# Design review: an antibody Fv against a Cereibacter DUF982 protein

An arginine on one of the target's strands reaches both chains of the starting antibody, forming salt bridges with a heavy-chain glutamate and a light-chain aspartate. The target is a DUF982 domain-containing protein from Cereibacter. Every structure and binding outcome here comes from computation, not experiment.

Target sequence: MRPKLFEYPYRVIRWSTTGTMIEEVAGAAHFSVALAAFEAALNAWRDEEMTLQQGARIMRKGLRPREAPTADGSARSISEGTD

Starting Fv: VH: QVQLQESGPGLVKPSETLSLTCTVSGGSISSRSYNWGWIRQPPGKGLEWIGSISSRGITDYNPSLKSRVTISVDTSKNQFSLKMNSMTAADTAVYYCAREGELALDGRYRIVIFTFAYWGQGTLVTVSS VL: QSALTQPPSVSGAPGQRVAISCTGSSANNVSIEEAHWYQQLPRTAPKLLIYGNDNRPSGVPDRFSGSQSGTSASLVITGLQPEDEADYFCQSIDSDQVADVFGTGTKVTVL

The two are predicted to dock like this:
């Protein structure tokens, strides 16, 4: 059973499509462990934003998009903008 | 288009409190997409992170400065601020405000990384009697 | 206060290659998980040059490149030009102290 004596400094958080927090899916004492968990979370959920945070400070943000239909009805990757 | 501008006194007496404000234009300080930070640079020396604040007002501070630093946000003025108590001559530096986020790493998973892409011009703060 | 270690200076003739190392402080056991690099021209604010080890923001020439391996990161400038004379700082995270950490800085001189 995990002790309740401290909270982890790095957290991976799953957010709803409307921008509300769904859950903290991982916590870690070390950044490299949190980063591995963040990458795993991106493969576990679709179309929901994941953040890796140091407390409330965002270190990473990512999202595994749903396949989008193409103009001919076939599935394809969604282009995404950054910046 | 985002621009950051530091403002505040250029001279502070020893033991007094520094108060600086960063005014953000061309973007909203309330956006979840960004963190906001303060960094300083003593003349002729390197950069030192002071602390950062999220859009929700939660702060993280450099452990060596944490006991005397407060960073806050005023969303109505689109500003964030630094308050640093008990100033000494060692605190003489150029103080920068900066925005963290959102730099693309991976397009497939829309991964962005947060680091300081936009900086203010900096303001020199001298601690002297 | 922890800092990442950089050589104080490096130099090269125009057209040559210079490399700047960035290593974690042995006193704090800071490892380089990811490195960012900043160029600072005299009397100006730092400018982001490389992020996430090896990515260039728009507008940064491809003669600047970065890499990370184990306990260190490196910035390489090929085809050195007079306008590259500046101070260069690395930045990473101190995974143990939950803090941003900047390097001590390297002055690049173009001979």
């Amino acid at each position: 059973m995990r002790p309740k004596l401290f909270e982890y400094p790095y957290r991976v958080i799953r957010w709803s499509t409307t921008g509300t927090m769904i859950e903290e899916v991982a916590g870690a004492a070390h950044f490299s462990v949190a980063l591995a968990a963040f990458e795993a979370a991106l493969n576990a959920w679709r179309d929901e934003e994941m953040t890796l945070q140091q407390g409330a400070r965002i270190m990473r943000k990512g999202l595994r998009p749903r396949e989008a239909p193409t103009a001919d009805g076939s599935a394809r990757s969604i282009s995404e903008g950054t910046d | 288009q985002v621009q950051l501008q530091e403002s505040g006194p250029g001279l502070v007496k020893p033991s007094e409190t520094l108060s600086l404000t960063c005014t953000v234009s061309g973007g909203s300080i309330s956006s979840r997409s960004y963190n906001w930070g303060w960094i300083r640079q003593p003349p002729g020396k390197g950069l030192e992170w002071i602390g950062s604040i999220s859009s929700r007002g939660i702060t993280d501070y450099n452990p060596s400065l944490k006991s005397r630093v407060t960073i806050s946000v005023d969303t109505s003025k689109n500003q964030f601020s630094l308050k640093m108590n008990s100033m000494t001559a060692a605190d003489t530096a150029v103080y920068y405000c900066a925005r963290e986020g959102e730099l693309a790493l991976d397009g497939r998973y829309r991964i962005v990384i947060f680091t300081f892409a936009y900086w203010g011009q900096g303001t020199l703060v001298t601690v002297s009697s | 206060q922890s800092a990442l270690t950089q050589p104080p200076s490096v130099s090269g003739a125009p057209g040559q290659r210079v490399a700047i190392s960035c290593t974690g402080s042995s006193a704090n056991n800071v490892s380089i998980e990811e490195a960012h690099w900043y160029q600072q021209l005299p009397r100006t604010a730092p400018k982001l040059l490389i992020y996430g080890n090896d990515n260039r923001p728009s507008g940064v020439p491809d003669r600047f490149s970065g890499s990370q391996s184990g306990t260190s990161a490196s910035l390489v400038i090929t085809g050195l030009q007079p306008e590259d004379e500046a101070d260069y700082f690395c930045q990473s995270i101190d995974s143990d102290q939950v803090a941003d950490v900047f390097g001590t800085g390297t002055k690049v001189t173009v001979l």

Binder residues carry H: or L: for the heavy or light chain, target residues have no prefix, and numbering is sequential along each chain. At the start, CDR-H3 lies alongside the strand bearing that arginine, R57, pairing with the backbone of M59, K61 and L63. Each mutant is compared with the baseline, the best design so far.

## 1. H:N35V and L:V98A

With H:N35V in CDR-H1 and L:V98A in CDR-L3, the model finds binding about as likely as before, so the baseline stands. H:V35 still touches R57 but cannot make the asparagine's hydrogen bond to the I58 backbone. L:A98 keeps Q54 in reach while losing P9, Y10 and the hydrogen bond to Q54. The pose shifts, and these losses appear tolerable.

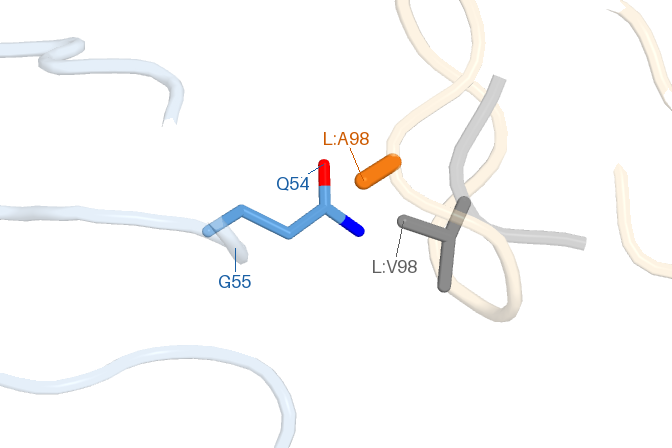
L:V98A near Q54 and G55, with the old binder laid onto the new pose, the old side chain gray, the new one orange and target residues blue. In every panel, a dashed line is a polar contact in that particular model; the description keeps to bonds found in a majority of the models.

## 2. H:G107L

H:G107L in CDR-H3 leaves the predicted chance of binding essentially unchanged and is not kept. The glycine only grazes E80, and the leucine finds no lasting partner for its added bulk.

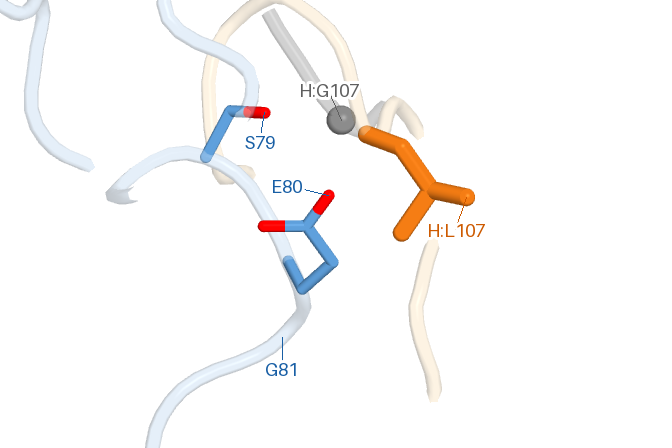
H:G107L with target residues S79, E80 and G81.

## 3. H:N35H and H:L103F

Combining H:N35H with H:L103F makes binding neither more nor less likely by the model, and both are dropped. Histidine trades R57 and the I58 hydrogen bond for contact with A56. In CDR-H3, neither H:L103 nor its aromatic replacement steadily engages the target.

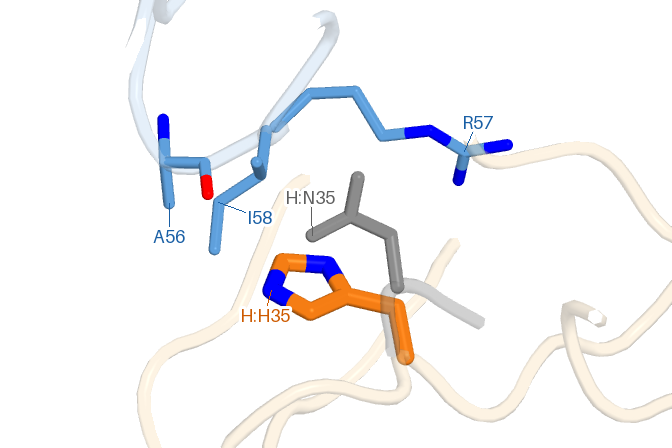
H:N35H with A56, R57 and I58.

## 4. H:V112M

The CDR-H3 mutant H:V112M is more likely to bind, by the model, and becomes the baseline. Methionine keeps the backbone pairing with K61 but gives up valine's packing there.

The pose shifts: H:F114 now touches K61, H:R32 gains a backbone hydrogen bond to it, and the pairing with L63 passes from H:Y109 to H:R110. H:E102 loses its salt bridge to K61, and H:I58 draws away from A56. The benefit probably comes from this resettling, since methionine itself adds no contact.

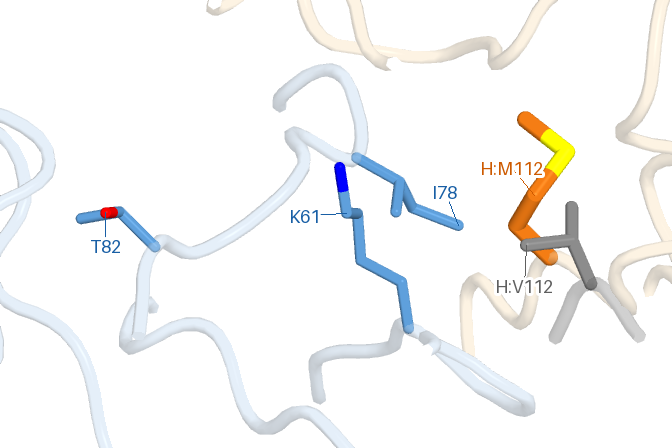
H:V112M with K61, I78 and T82.

## 5. L:I93W

L:I93W in CDR-L3 makes predicted binding far more likely and is carried forward. In the baseline, isoleucine rests only against M59. Tryptophan spans Y10, F31, R57 and M59 and hydrogen-bonds to Y10. Its broad ring seems to fill a largely aromatic and nonpolar patch that isoleucine cannot cover. The gain comes despite the loss of the salt bridge between H:E100 and R57.

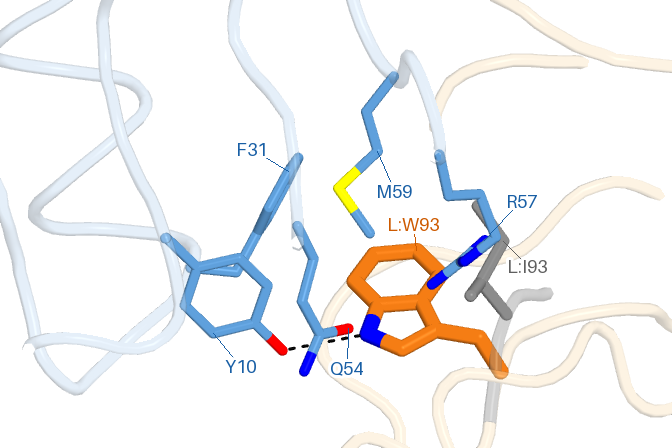
L:I93W with Y10, F31, Q54, R57 and M59.

## 6. H:I113V

By the model, H:I113V in CDR-H3 is about as likely to bind as the baseline, which stays. Both side chains lie against R60, so isoleucine's extra carbon appears dispensable.

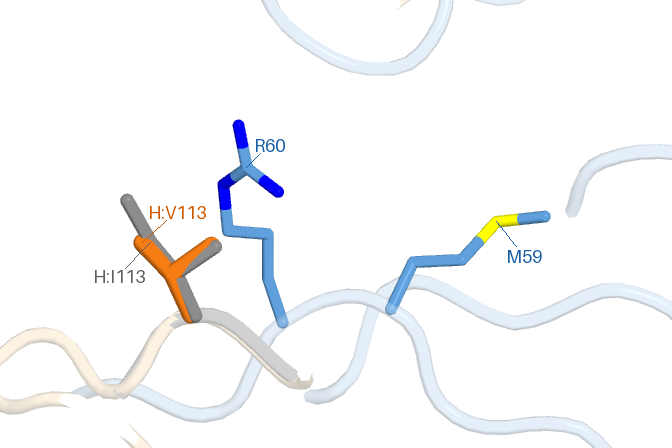
H:I113V with M59 and R60.

## 7. H:Y109R and L:S95G

Together, H:Y109R in CDR-H3 and L:S95G in CDR-L3 make binding less likely in the model and are discarded. Tyrosine lies against helix residues L42 and N43 and loop residue R64, with a hydrogen bond to N43. Arginine retains only L42 and may be repelled by R64. L:G95 preserves the backbone hydrogen bond to Q54, so the lost tyrosine is the likelier cause, though neither mutation is tested alone.

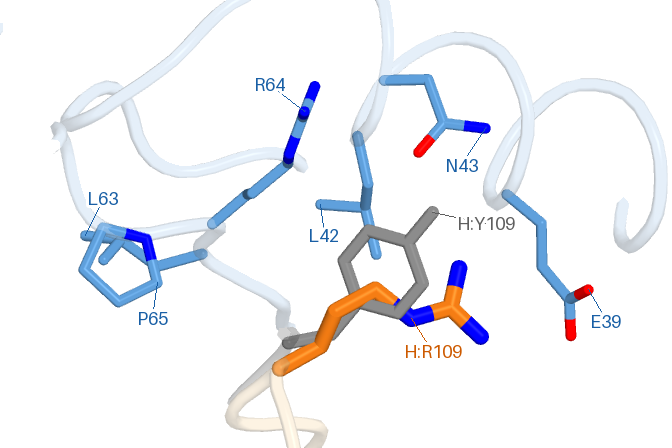
H:Y109R with target residues including L42, N43 and R64.

## 8. H:I111P and H:F114T

The CDR-H3 double mutant H:I111P and H:F114T is far less likely to bind, according to the model, and the baseline holds. Proline only skims F38 and L42, the nonpolar helix surface that isoleucine covers. Threonine touches I58 and hydrogen-bonds to its backbone, but loses phenylalanine's contacts with M59, R60 and K61, including the M59 backbone pairing.

The pose shifts as well. Proline generally suits strands poorly, and threonine offers much less surface than phenylalanine, so either or both could be responsible.

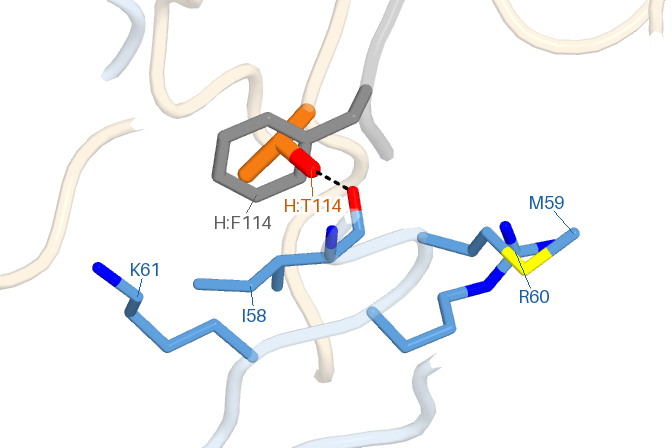
H:F114T with I58, M59, R60 and K61.

## 9. H:N35I and H:E100M

With H:N35I in CDR-H1 and H:E100M in CDR-H3, the model rates binding more likely, and both join the baseline. Isoleucine settles against I58, which the asparagine by now only brushes. Methionine lightly touches R57, replacing a glutamate that has already lost its salt bridge. H:F114 gains a backbone hydrogen bond to R57, while L:W93 moves its hydrogen bond from Y10 to Q54 and leaves F31.

Replacing underused polar groups with nonpolar ones plausibly makes this region easier to bury, but the credit cannot be divided between the mutations.

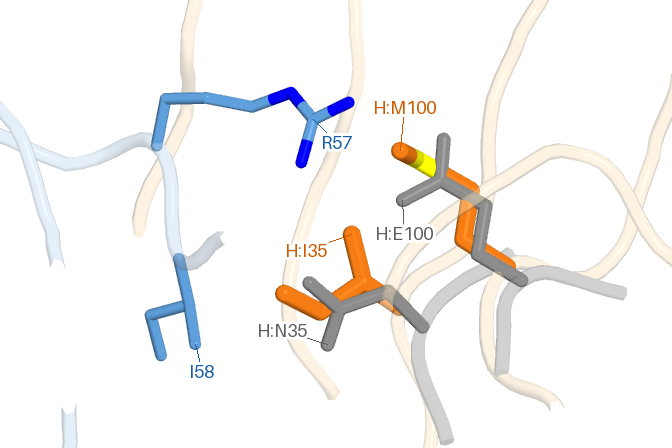
H:N35I and H:E100M with R57 and I58.

## 10. H:Y109V and L:S95I

H:Y109V paired with L:S95I is predicted to be far less likely to bind, and neither is retained. Valine reaches R64 but loses L42 and N43, hydrogen bond included. L:I95 keeps serine's contacts and adds P9. As in mutant 7, suspicion falls on a loosened hold on the helix, although L:S95 again changes at the same time.

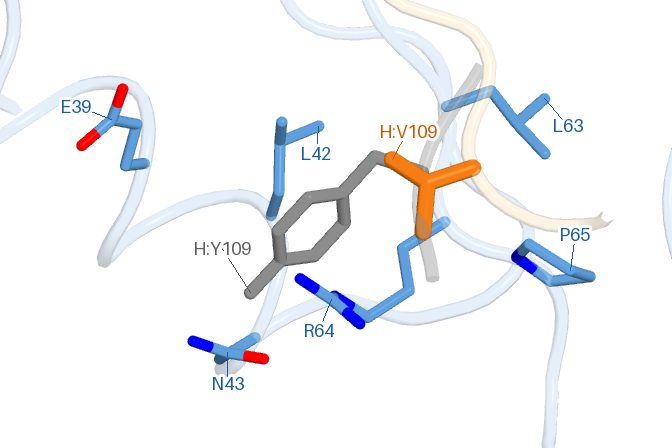
H:Y109V with target residues including L42, N43 and R64.

## 11. H:I58V

H:I58V in CDR-H2 makes little difference to the modelled likelihood of binding and is set aside. Both side chains just graze A56, and valine also brushes D83, suggesting a peripheral position.

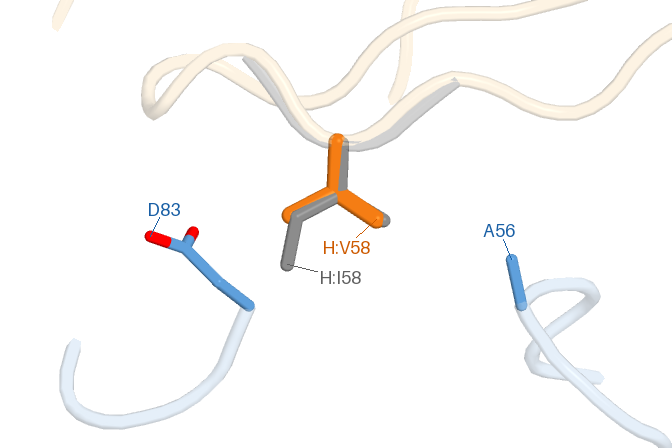
H:I58V with A56 and D83, the old binder laid onto the new pose.

## 12. H:F114H

H:F114H alone leaves the Fv far less likely to bind, by the model, so phenylalanine stays. Histidine keeps the M59 backbone pairing and hydrogen-bonds to R57 and the I58 backbone, yet no longer lies across I58, R60 and K61. The pose shifts, and H:Y109 comes away from L42 and N43. As with threonine in mutant 8, polar contacts seem a poor substitute for the nonpolar ring.

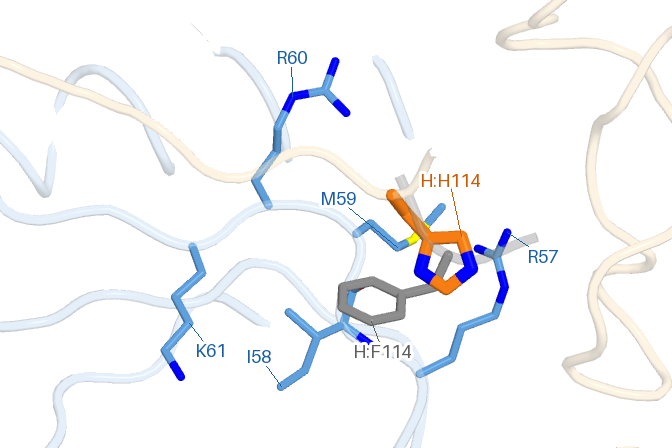
H:F114H with target residues R57 through K61.

## 13. H:I113Y

For H:I113Y, the computed prospect of binding is about level with the baseline, which is kept. Tyrosine meets R60 just as isoleucine and valine do, suggesting room for different sizes. L:W93 returns to F31 and its Y10 hydrogen bond, leaving Q54 and R57, with no evident net benefit.

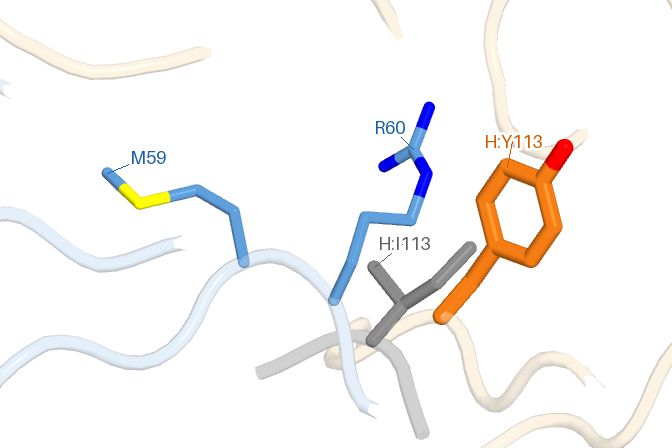
H:I113Y with M59 and R60.

## 14. H:D60Q

The model judges H:D60Q in CDR-H2 roughly as likely to bind as the baseline, and it is not adopted. Glutamine keeps the contacts with A56 and R57 and adds a hydrogen bond to the R57 backbone. The negative charge appears unnecessary, and the contacts do not explain why the added bond brings no gain.

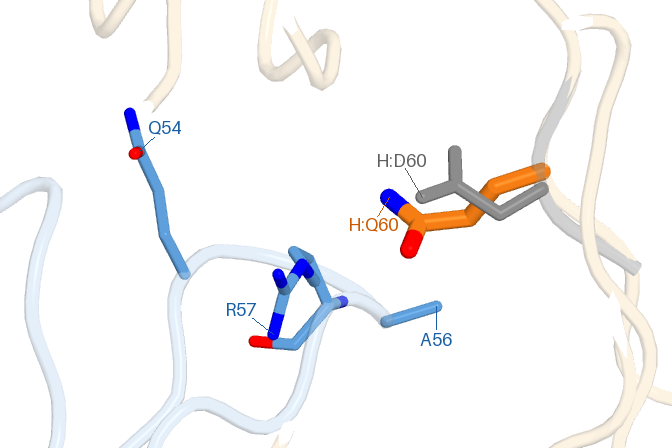
H:D60Q with Q54, A56 and R57, the old binder laid onto the new pose.

## 15. H:I111V

H:I111V has no clear effect on the predicted chance of binding, so the baseline remains. Valine loses L42 but holds F38, which may be enough for a branched, strand-friendly residue here.

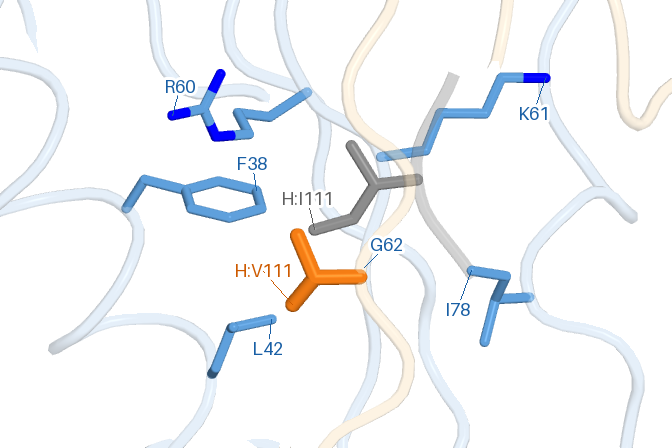
H:I111V with target residues including F38, L42 and K61.

## The resulting design and what the target wants

The best design carries H:N35I, H:E100M, H:V112M and L:I93W. By the model it is far more likely to bind than the starting Fv, and its interface is confidently predicted.

Final Fv: VH: QVQLQESGPGLVKPSETLSLTCTVSGGSISSRSYIWGWIRQPPGKGLEWIGSISSRGITDYNPSLKSRVTISVDTSKNQFSLKMNSMTAADTAVYYCARMGELALDGRYRIMIFTFAYWGQGTLVTVSS VL: QSALTQPPSVSGAPGQRVAISCTGSSANNVSIEEAHWYQQLPRTAPKLLIYGNDNRPSGVPDRFSGSQSGTSASLVITGLQPEDEADYFCQSWDSDQVADVFGTGTKVTVL

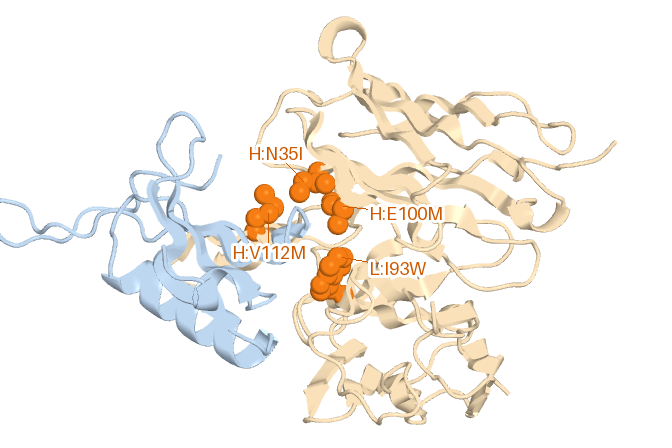
The whole final complex, with the target pale blue, the binder pale orange and side chains that differ from the start as orange spheres.

The predictions favor a CDR-H3 whose backbone pairs with M59, K61 and L63, supported by aromatic side chains. The clearest cases are L:W93 against Y10, Q54, R57 and M59, and H:F114 across I58 to K61. H:Y109 against L42 and N43 also looks important, though that evidence comes from double mutants.

Around this core, they favor H:M112, apparently for its effect on the pose, the nonpolar pair H:I35 and H:M100, and isoleucine or valine at H:111 against F38. Salt bridges from L:E34 to R60 and L:D100 to R57 persist but are untested. H:58, H:60, H:107 and H:113 tolerate the substitutions tried without gain.

The predictions argue against smaller, polar replacements for H:F114, even ones that hydrogen-bond to the strand, and less certainly against removing H:Y109 or placing proline at H:111.